Designing a small binder for a partly greasy, partly charged sheet

A protein surface that mixes hydrophobic and charged side chains poses a chemical problem. A binder has to cover the greasy parts while leaving every polar group with either water or a partner. The target here, a secretion system C-terminal sorting domain-containing protein from an Ignavibacteriota bacterium, offers such a surface on its strands and neighboring loops. Every structure and binding outcome below comes from computation, and nothing has been measured.

The target sequence is: MKNLITSVEQIDNIPVDFSLKQNYPNPFNPSTTIEYSIPSRNHVTLKVYDVLGKEVTTLVSDTKPSGNYQVSFDANNLSSGVYFYRIIAGNFQEVRKMILSK

The starting design, a 94-residue minibinder, is: LKFKDMSFSMTAYLDEYDGEESEIVGMQTKYIDENGEVQYLNVFIDKNKNILAAPPGAEELLEELIEQAEDPEDRANMEEVLRLIREVKAKKAQ

Here is the predicted structure of the unmutated complex.
């Protein structure tokens, strides 16, 4: 195992934990940004659901390296109301609420 | 219909819209419908056990999926969600 002090200065650019952040703006009209982080390579899905639990769209569905990510969601063709976005990345699963106010 | 699997998602976070701590639990049950197509039942619930999202007919669907679930933990989790849906319906009928 190598352990050189000077070689670790950029390791902290890699996220420490999985995260799913609150979208901004929220409420939004008609576009918002969703940020998430993964600390290691994973297959990531990020999907949007309505109040009937129906999938409205898939924003992300692919394998991603470690990193911090931003995804734009455009709801031009959707009605005002409450929506949910859920991330799945390995064992990490989280869901948040967002509000479309047209 | 044929039960396939079930999962839960949970997040605790500060809701920037109203400034209160929020927690949402999402149940997803995967099943094969009468047409042989893969379907998903999604129910979202807040920390106070209010249903935030559920499809019409979720009660009847859960009743059938519970009968097919072989894993006791999957069955118990679906039974708890079914109980919550029934409580909401009972309150609205008053």

At the start, binder residues I24 and F44 lie against the target's F84 and V95, with F44 also reaching target Y49. Binder S7 and S9 hydrogen bond to target R86, and the backbone of binder A54 pairs with that of target V51. Each round mutates the incumbent, meaning the best design so far. Mutations are always in the binder.

Round 1 combines N42→F and P55→V, which probably leave the binder holding the target far less tightly, by prediction. N42, in strand 3, rests against target Y49 and G53 and hydrogen bonds to the G53 backbone, while P55, in a loop, only grazes target L52. The variant has no reliable modelled pose. Phenylalanine cannot make that hydrogen bond, but either mutation could be responsible.

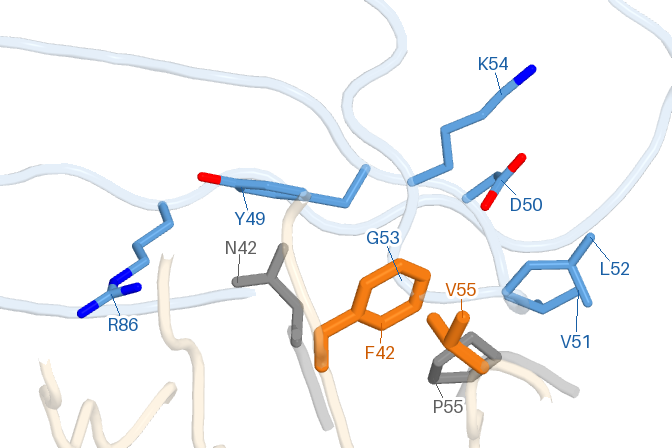
N42→F and P55→V overlaid on the earlier pose near target Y49, L52 and G53, with old side chains gray, new ones orange and target residues blue. In every panel, a dashed line is a polar contact in that particular model; the discussion ignores those that don't recur across predictions.

Round 2 pairs F44→K with P55→R, and this variant is predicted to bind much worse. No trustworthy pose emerges. F44, in strand 3, sits among target Y49, F84 and V95, where a lysine charge would plausibly be costly to bury, although the arginine may also contribute.

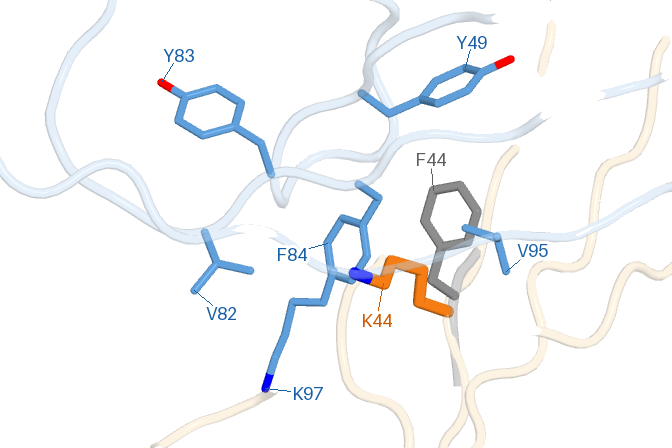
F44→K overlaid on the earlier pose, beside target Y49, F84 and V95.

Under Y13→F and N42→D in round 3, predicted affinity goes down. Y13, in strand 1, has no stable contact, whereas F13 leans on target R96. D42 stays against target Y49 and forms a salt bridge with R86, which binder F44 now touches too, but it gives up the packing and hydrogen bond at G53. New contacts need not add up to a gain, and the two mutations cannot be judged separately.

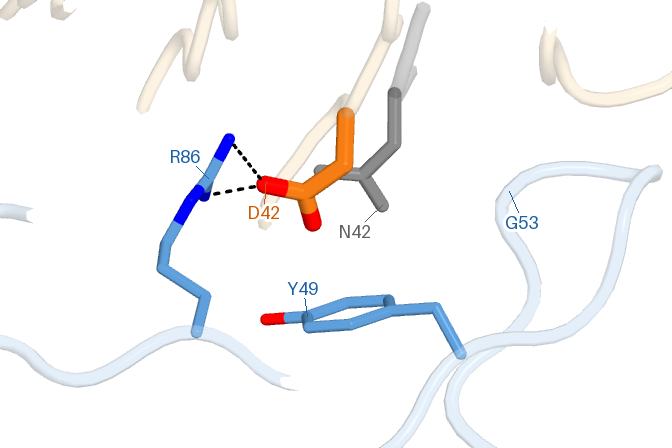
N42→D with target Y49, G53 and R86.

Round 4 brings S7→I and Q28→L. Against the incumbent, the variant ranks far lower for predicted binding, and its placement is uncertain. S7, in strand 1, hydrogen bonds to target R86, and Q28, in strand 2, brushes Y49 and R86. Together the mutations put hydrocarbon beside an arginine, which may deprive its charge of polar company.

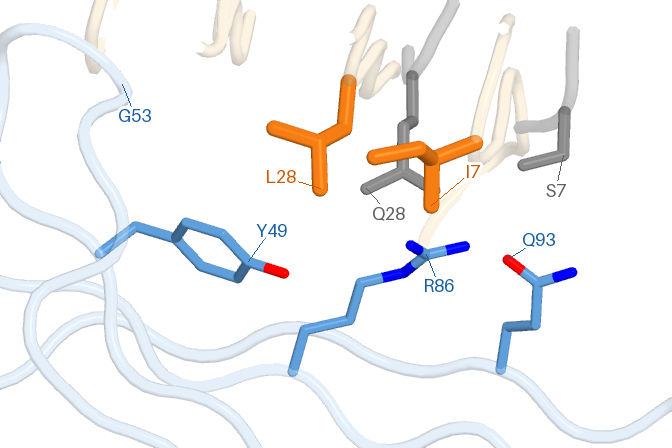
Q28→L and S7→I near target Y49, R86 and Q93.

Round 5 makes Q28→E, which is expected to leave the binder holding the target more tightly. Like the glutamine, the glutamate only skims target Y49 and R86, so direct contacts do not explain the gain. A negative charge near R86 could help at a distance. This variant becomes the incumbent.

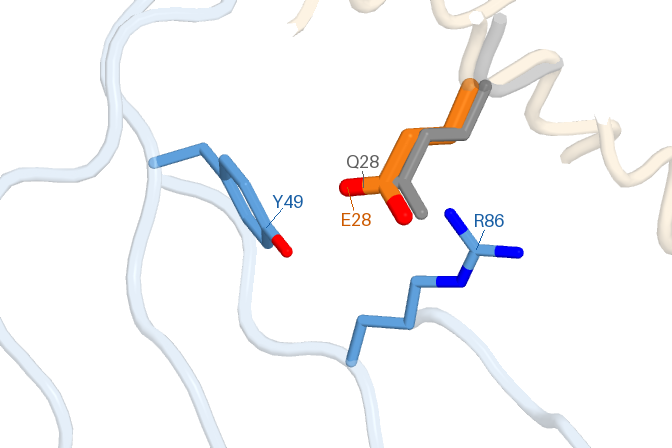
Q28→E with target Y49 and R86.

Round 6 tries I24→W, and the modelled variant binds much worse. In the incumbent, I24 projects from strand 2 onto target F84, V95 and R96. With tryptophan there is no dependable pose, perhaps because its broad, rigid rings do not fit the space that isoleucine fills.

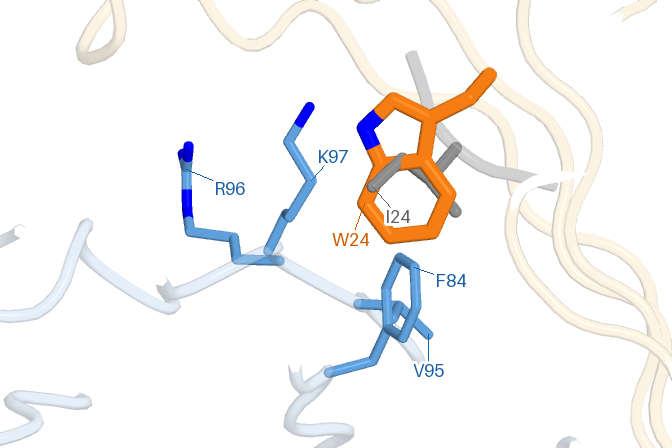
I24→W among target F84, V95, R96 and K97.

With E16→L in round 7, computed affinity falls sharply. Neither side chain at this loop position holds a lasting contact with the target, yet binder I24 loses its packing against target F84 and R96. The effect appears indirect, possibly through the shape or charge of the loop.

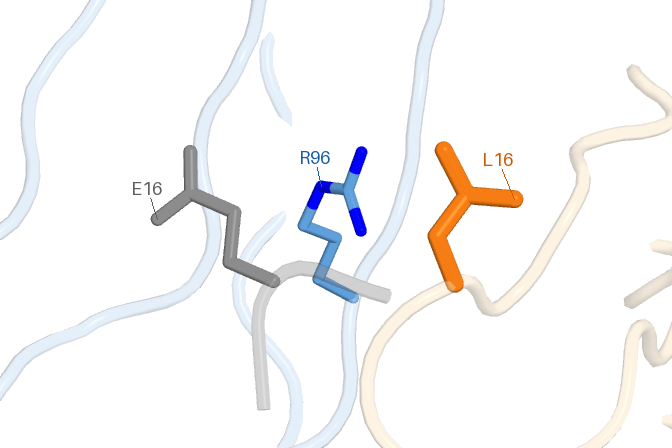
E16→L near target R96, with the old binder overlaid on the new pose.

Round 8 tests F44→Y, which ranks far below the incumbent in predicted binding. The packing against target Y49, F84 and V95 gives way to an unresolved pose. Tyrosine adds only a hydroxyl, so a likely reading is that this spot has no room or no partner for it.

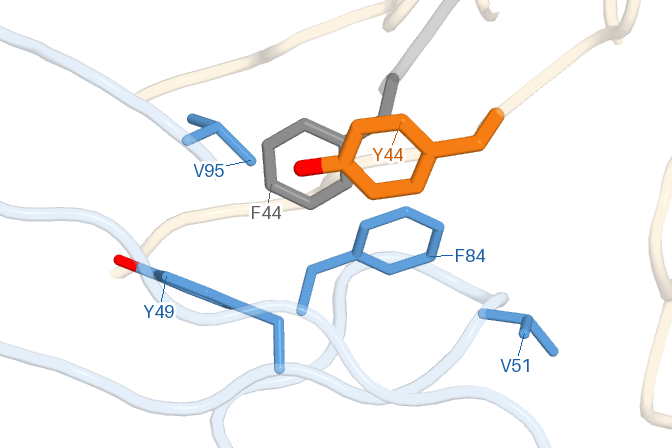
F44→Y beside target Y49, V51, F84 and V95.

In round 9, Y17→S probably leaves the binder gripping far less tightly, according to the prediction. Neither the tyrosine nor the serine touches the target consistently, but binder I24 again comes away from target F84 and R96. The echo of E16→L suggests that this loop helps to position the strand that follows it.

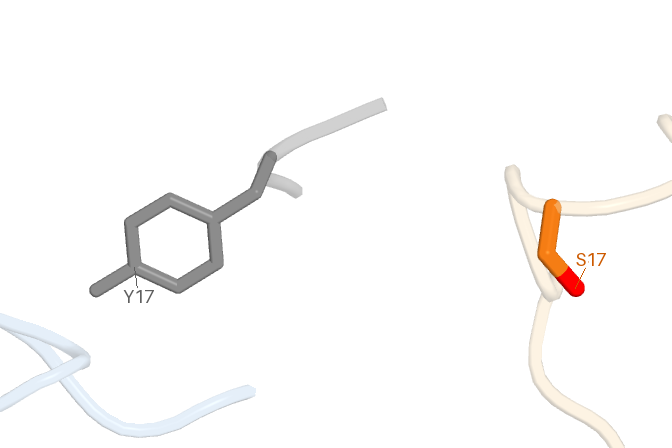
Y17→S, with the old binder overlaid on the new pose and no target residue near enough to draw.

Round 10 makes F44→L, and the variant is expected to bind much worse. It finds no convincing pose. Leucine is hydrophobic, so greasiness alone seems insufficient among target Y49, F84 and V95, and the size and flat shape of the ring probably matter.

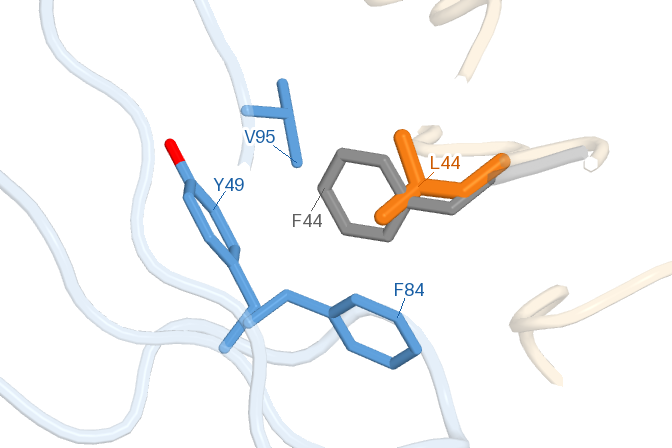
F44→L overlaid on the earlier pose, with target Y49, F84 and V95.

Under F44→Y and A53→Y in round 11, predicted affinity drops steeply, again without a credible pose. A53, in strand 4, tucks against target V51 and F84, where a tyrosine might be crowded. However, F44→Y does comparable harm alone, so all we learn is that the second mutation does not rescue it.

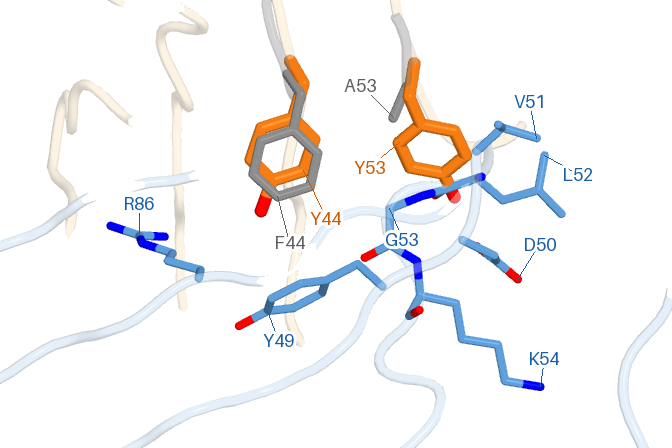
A53→Y and F44→Y overlaid on the earlier pose near target Y49, V51, L52 and G53.

Round 12 introduces V88→E, which ranks about level with the incumbent for computed binding. This position in helix 2 has no regular contact with the target before or after. Binder E28 settles against target R86 without a clear benefit, and the mutation is not kept.

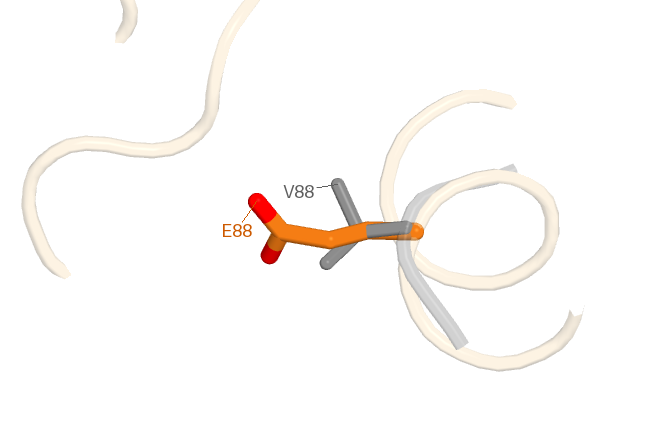
V88→E, with no target residue close enough to show.

In round 13, F44→Q is predicted to leave the binder attached far less tightly. The pose shifts, and the glutamine lies against target V51 instead of Y49, F84 and V95. Binder N42 loses its hydrogen bond to target G53, and binder L52 leaves target F84. A flexible amide apparently cannot anchor the sheet as the ring does.

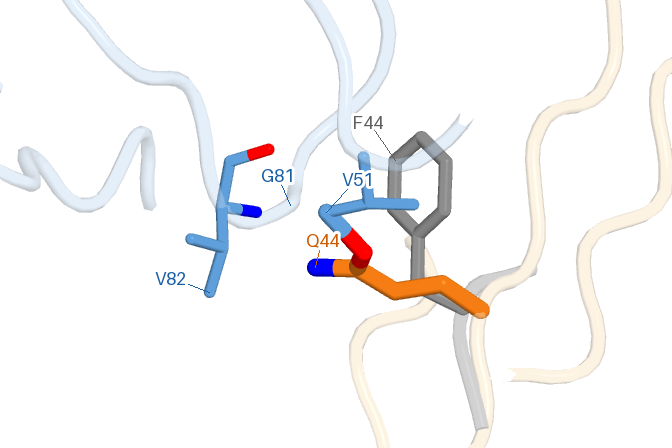
F44→Q near target V51, G81 and V82, with the old binder overlaid on the new pose.

Round 14 makes E21→I, and this variant is modelled as binding much better. Position 21, in strand 2, has no persistent target contact in either form, but strand 1 now engages. Binder T11 and Y13 hydrogen bond to the backbone of target V95 and K97, respectively, and binder D15 to target Q22. Meanwhile, binder N42 loses its bond to target G53, and binder L52 its contact with F84. Isoleucine favors strand conformations and may steady this end of the sheet, though removing the charge could also matter. This is the new incumbent.

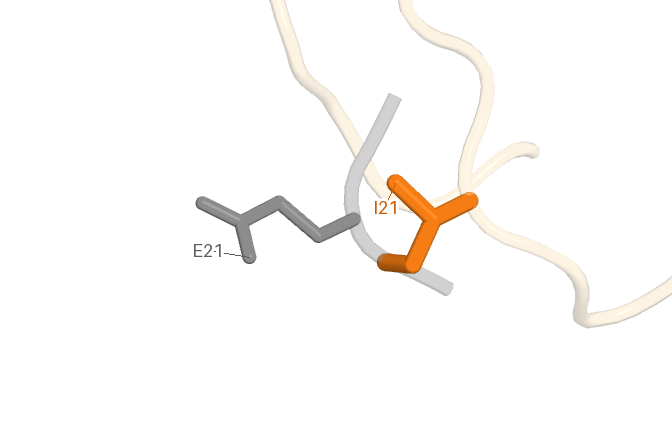
E21→I, with no target residue within drawing range.

When round 15 applies F44→Y to this incumbent, predicted affinity goes down a long way. The ring's packing on target Y49, F84 and V95 is again replaced by a doubtful pose. Even the added strand 1 bonds do not seem to compensate for the hydroxyl.

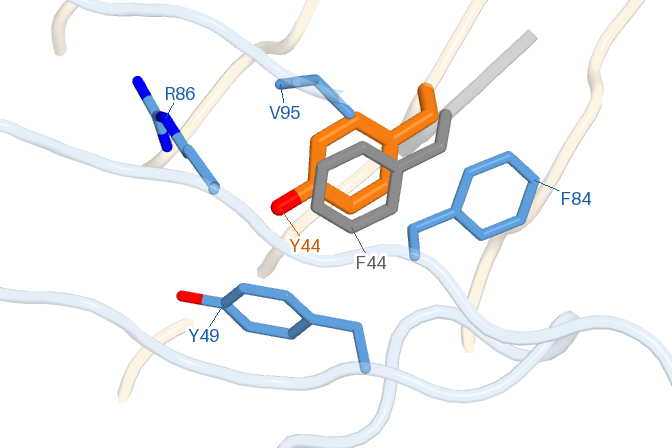
F44→Y with target Y49, F84, R86 and V95.

Round 16 tests A53→S, which ranks about equal to the incumbent in predicted binding. Serine keeps the contacts with target V51 and F84 and adds hydrogen bonds to the backbone of target D50 and G53. Elsewhere, binder S22 bonds to target K97 and binder I51 meets F84. The new bonds may only repay the cost of taking polar groups out of water. Alanine stays.

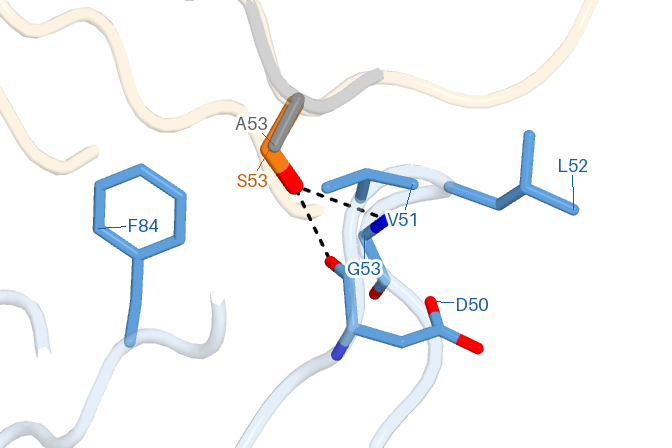
A53→S with target D50, V51, G53 and F84.

Round 17 combines G26→S and K92→L, which probably leave the binder holding on more tightly, as modelled. G26, in strand 2, hardly reaches target R86 and V95, whereas serine hydrogen bonds to R86 and packs against V95. Binder E28 now forms a salt bridge with R86, and binder N42 a hydrogen bond to it, while S7 lets go of it. Binder S22 gains a bond to target K97, and binder E16 and D46 lose their packing on target Q22 and K97, respectively. Position 92, in helix 2, stays clear of the target. The serine is the more obvious explanation, but neither mutation is tested alone. Both are carried forward.

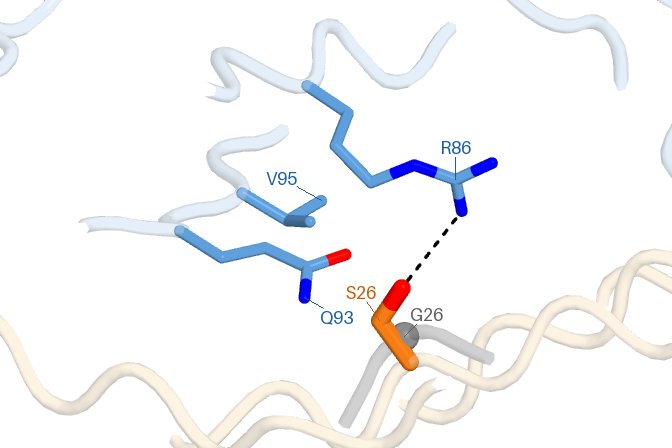
G26→S with target R86, Q93 and V95.

Round 18 makes T11→S, and the variant is predicted to bind worse. Both side chains rest on target E94 and V95 and hydrogen bond to the V95 backbone. Although binder L52 regains target F84, target K97 loses its salt bridge with binder D15, its hydrogen bond with S22 and its packing with I24. Threonine's extra methyl may help hold strand 1 in place, so it is retained.

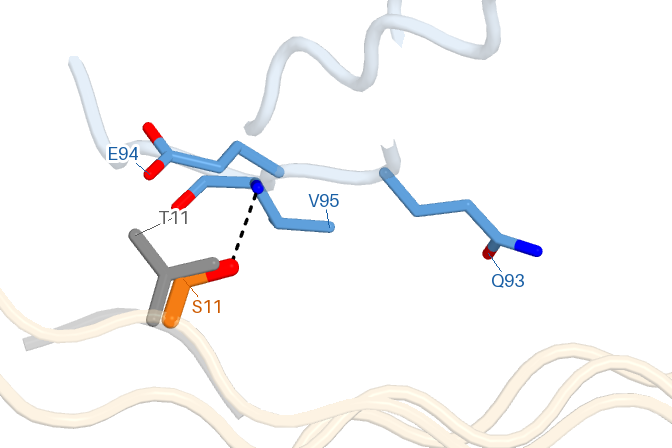
T11→S with target Q93, E94 and V95.

Under Y17→E in round 19, computed affinity declines. In this incumbent Y17 packs against target P27 and I99, which glutamate scarcely touches, and the bond from binder S22 to target K97 also disappears. Those nonpolar side chains presumably suit a ring better than a carboxylate. As with serine earlier, replacing this tyrosine also disturbs a contact made by strand 2.

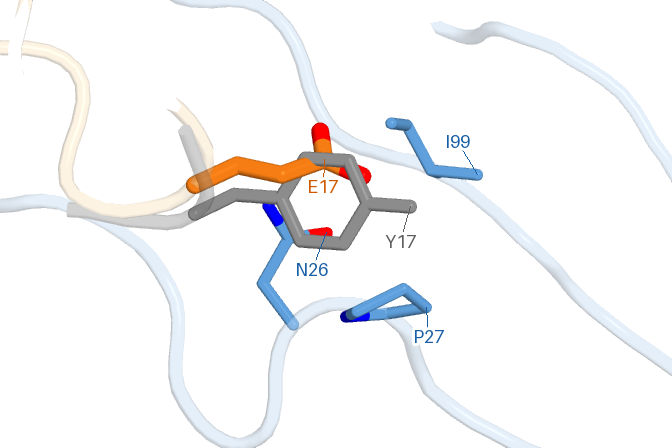
Y17→E with target N26, P27 and I99.

The best design overall is the one from round 17, carrying E21→I, G26→S, Q28→E and K92→L. It has a confident modelled interface and is predicted to bind far better than the start.

Its sequence is: LKFKDMSFSMTAYLDEYDGEISEIVSMETKYIDENGEVQYLNVFIDKNKNILAAPPGAEELLEELIEQAEDPEDRANMEEVLRLIREVKAKLAQ

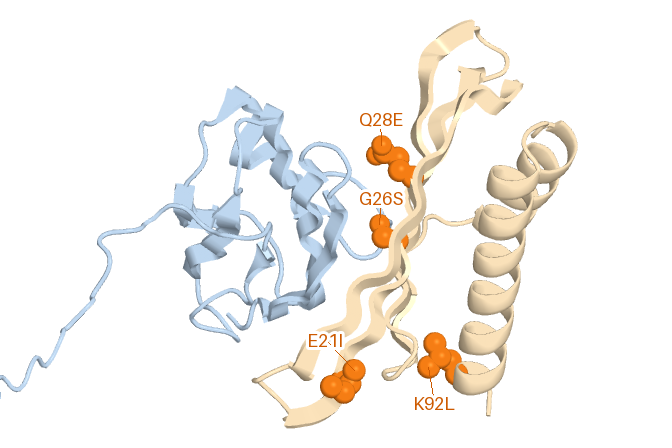
The final complex, with the target pale blue, the binder pale orange and the side chains that differ from the start as orange spheres.

The predictions favor a closely fitted hydrophobic center on target Y49, F84 and V95. That means phenylalanine at binder position 44, where tyrosine, leucine and glutamine all fare badly, and isoleucine rather than tryptophan at 24. A small residue, alanine or serine, suits binder position 53 beside target V51.

Around that center, the predictions favor polar partners for the target's positive charges: binder S26, E28 and N42 for R86, and binder D15, S22 and D46 for K97. They also favor T11 and Y13 bonding to the target backbone, and Y17 covering target P27 and I99. Of the residues that seem to act indirectly, isoleucine is preferred to glutamate at binder position 21, and glutamate to leucine at 16. The things to avoid are reshaping the center, surrounding target R86 with hydrocarbon, and assuming that an extra hydrogen bond must improve predicted binding.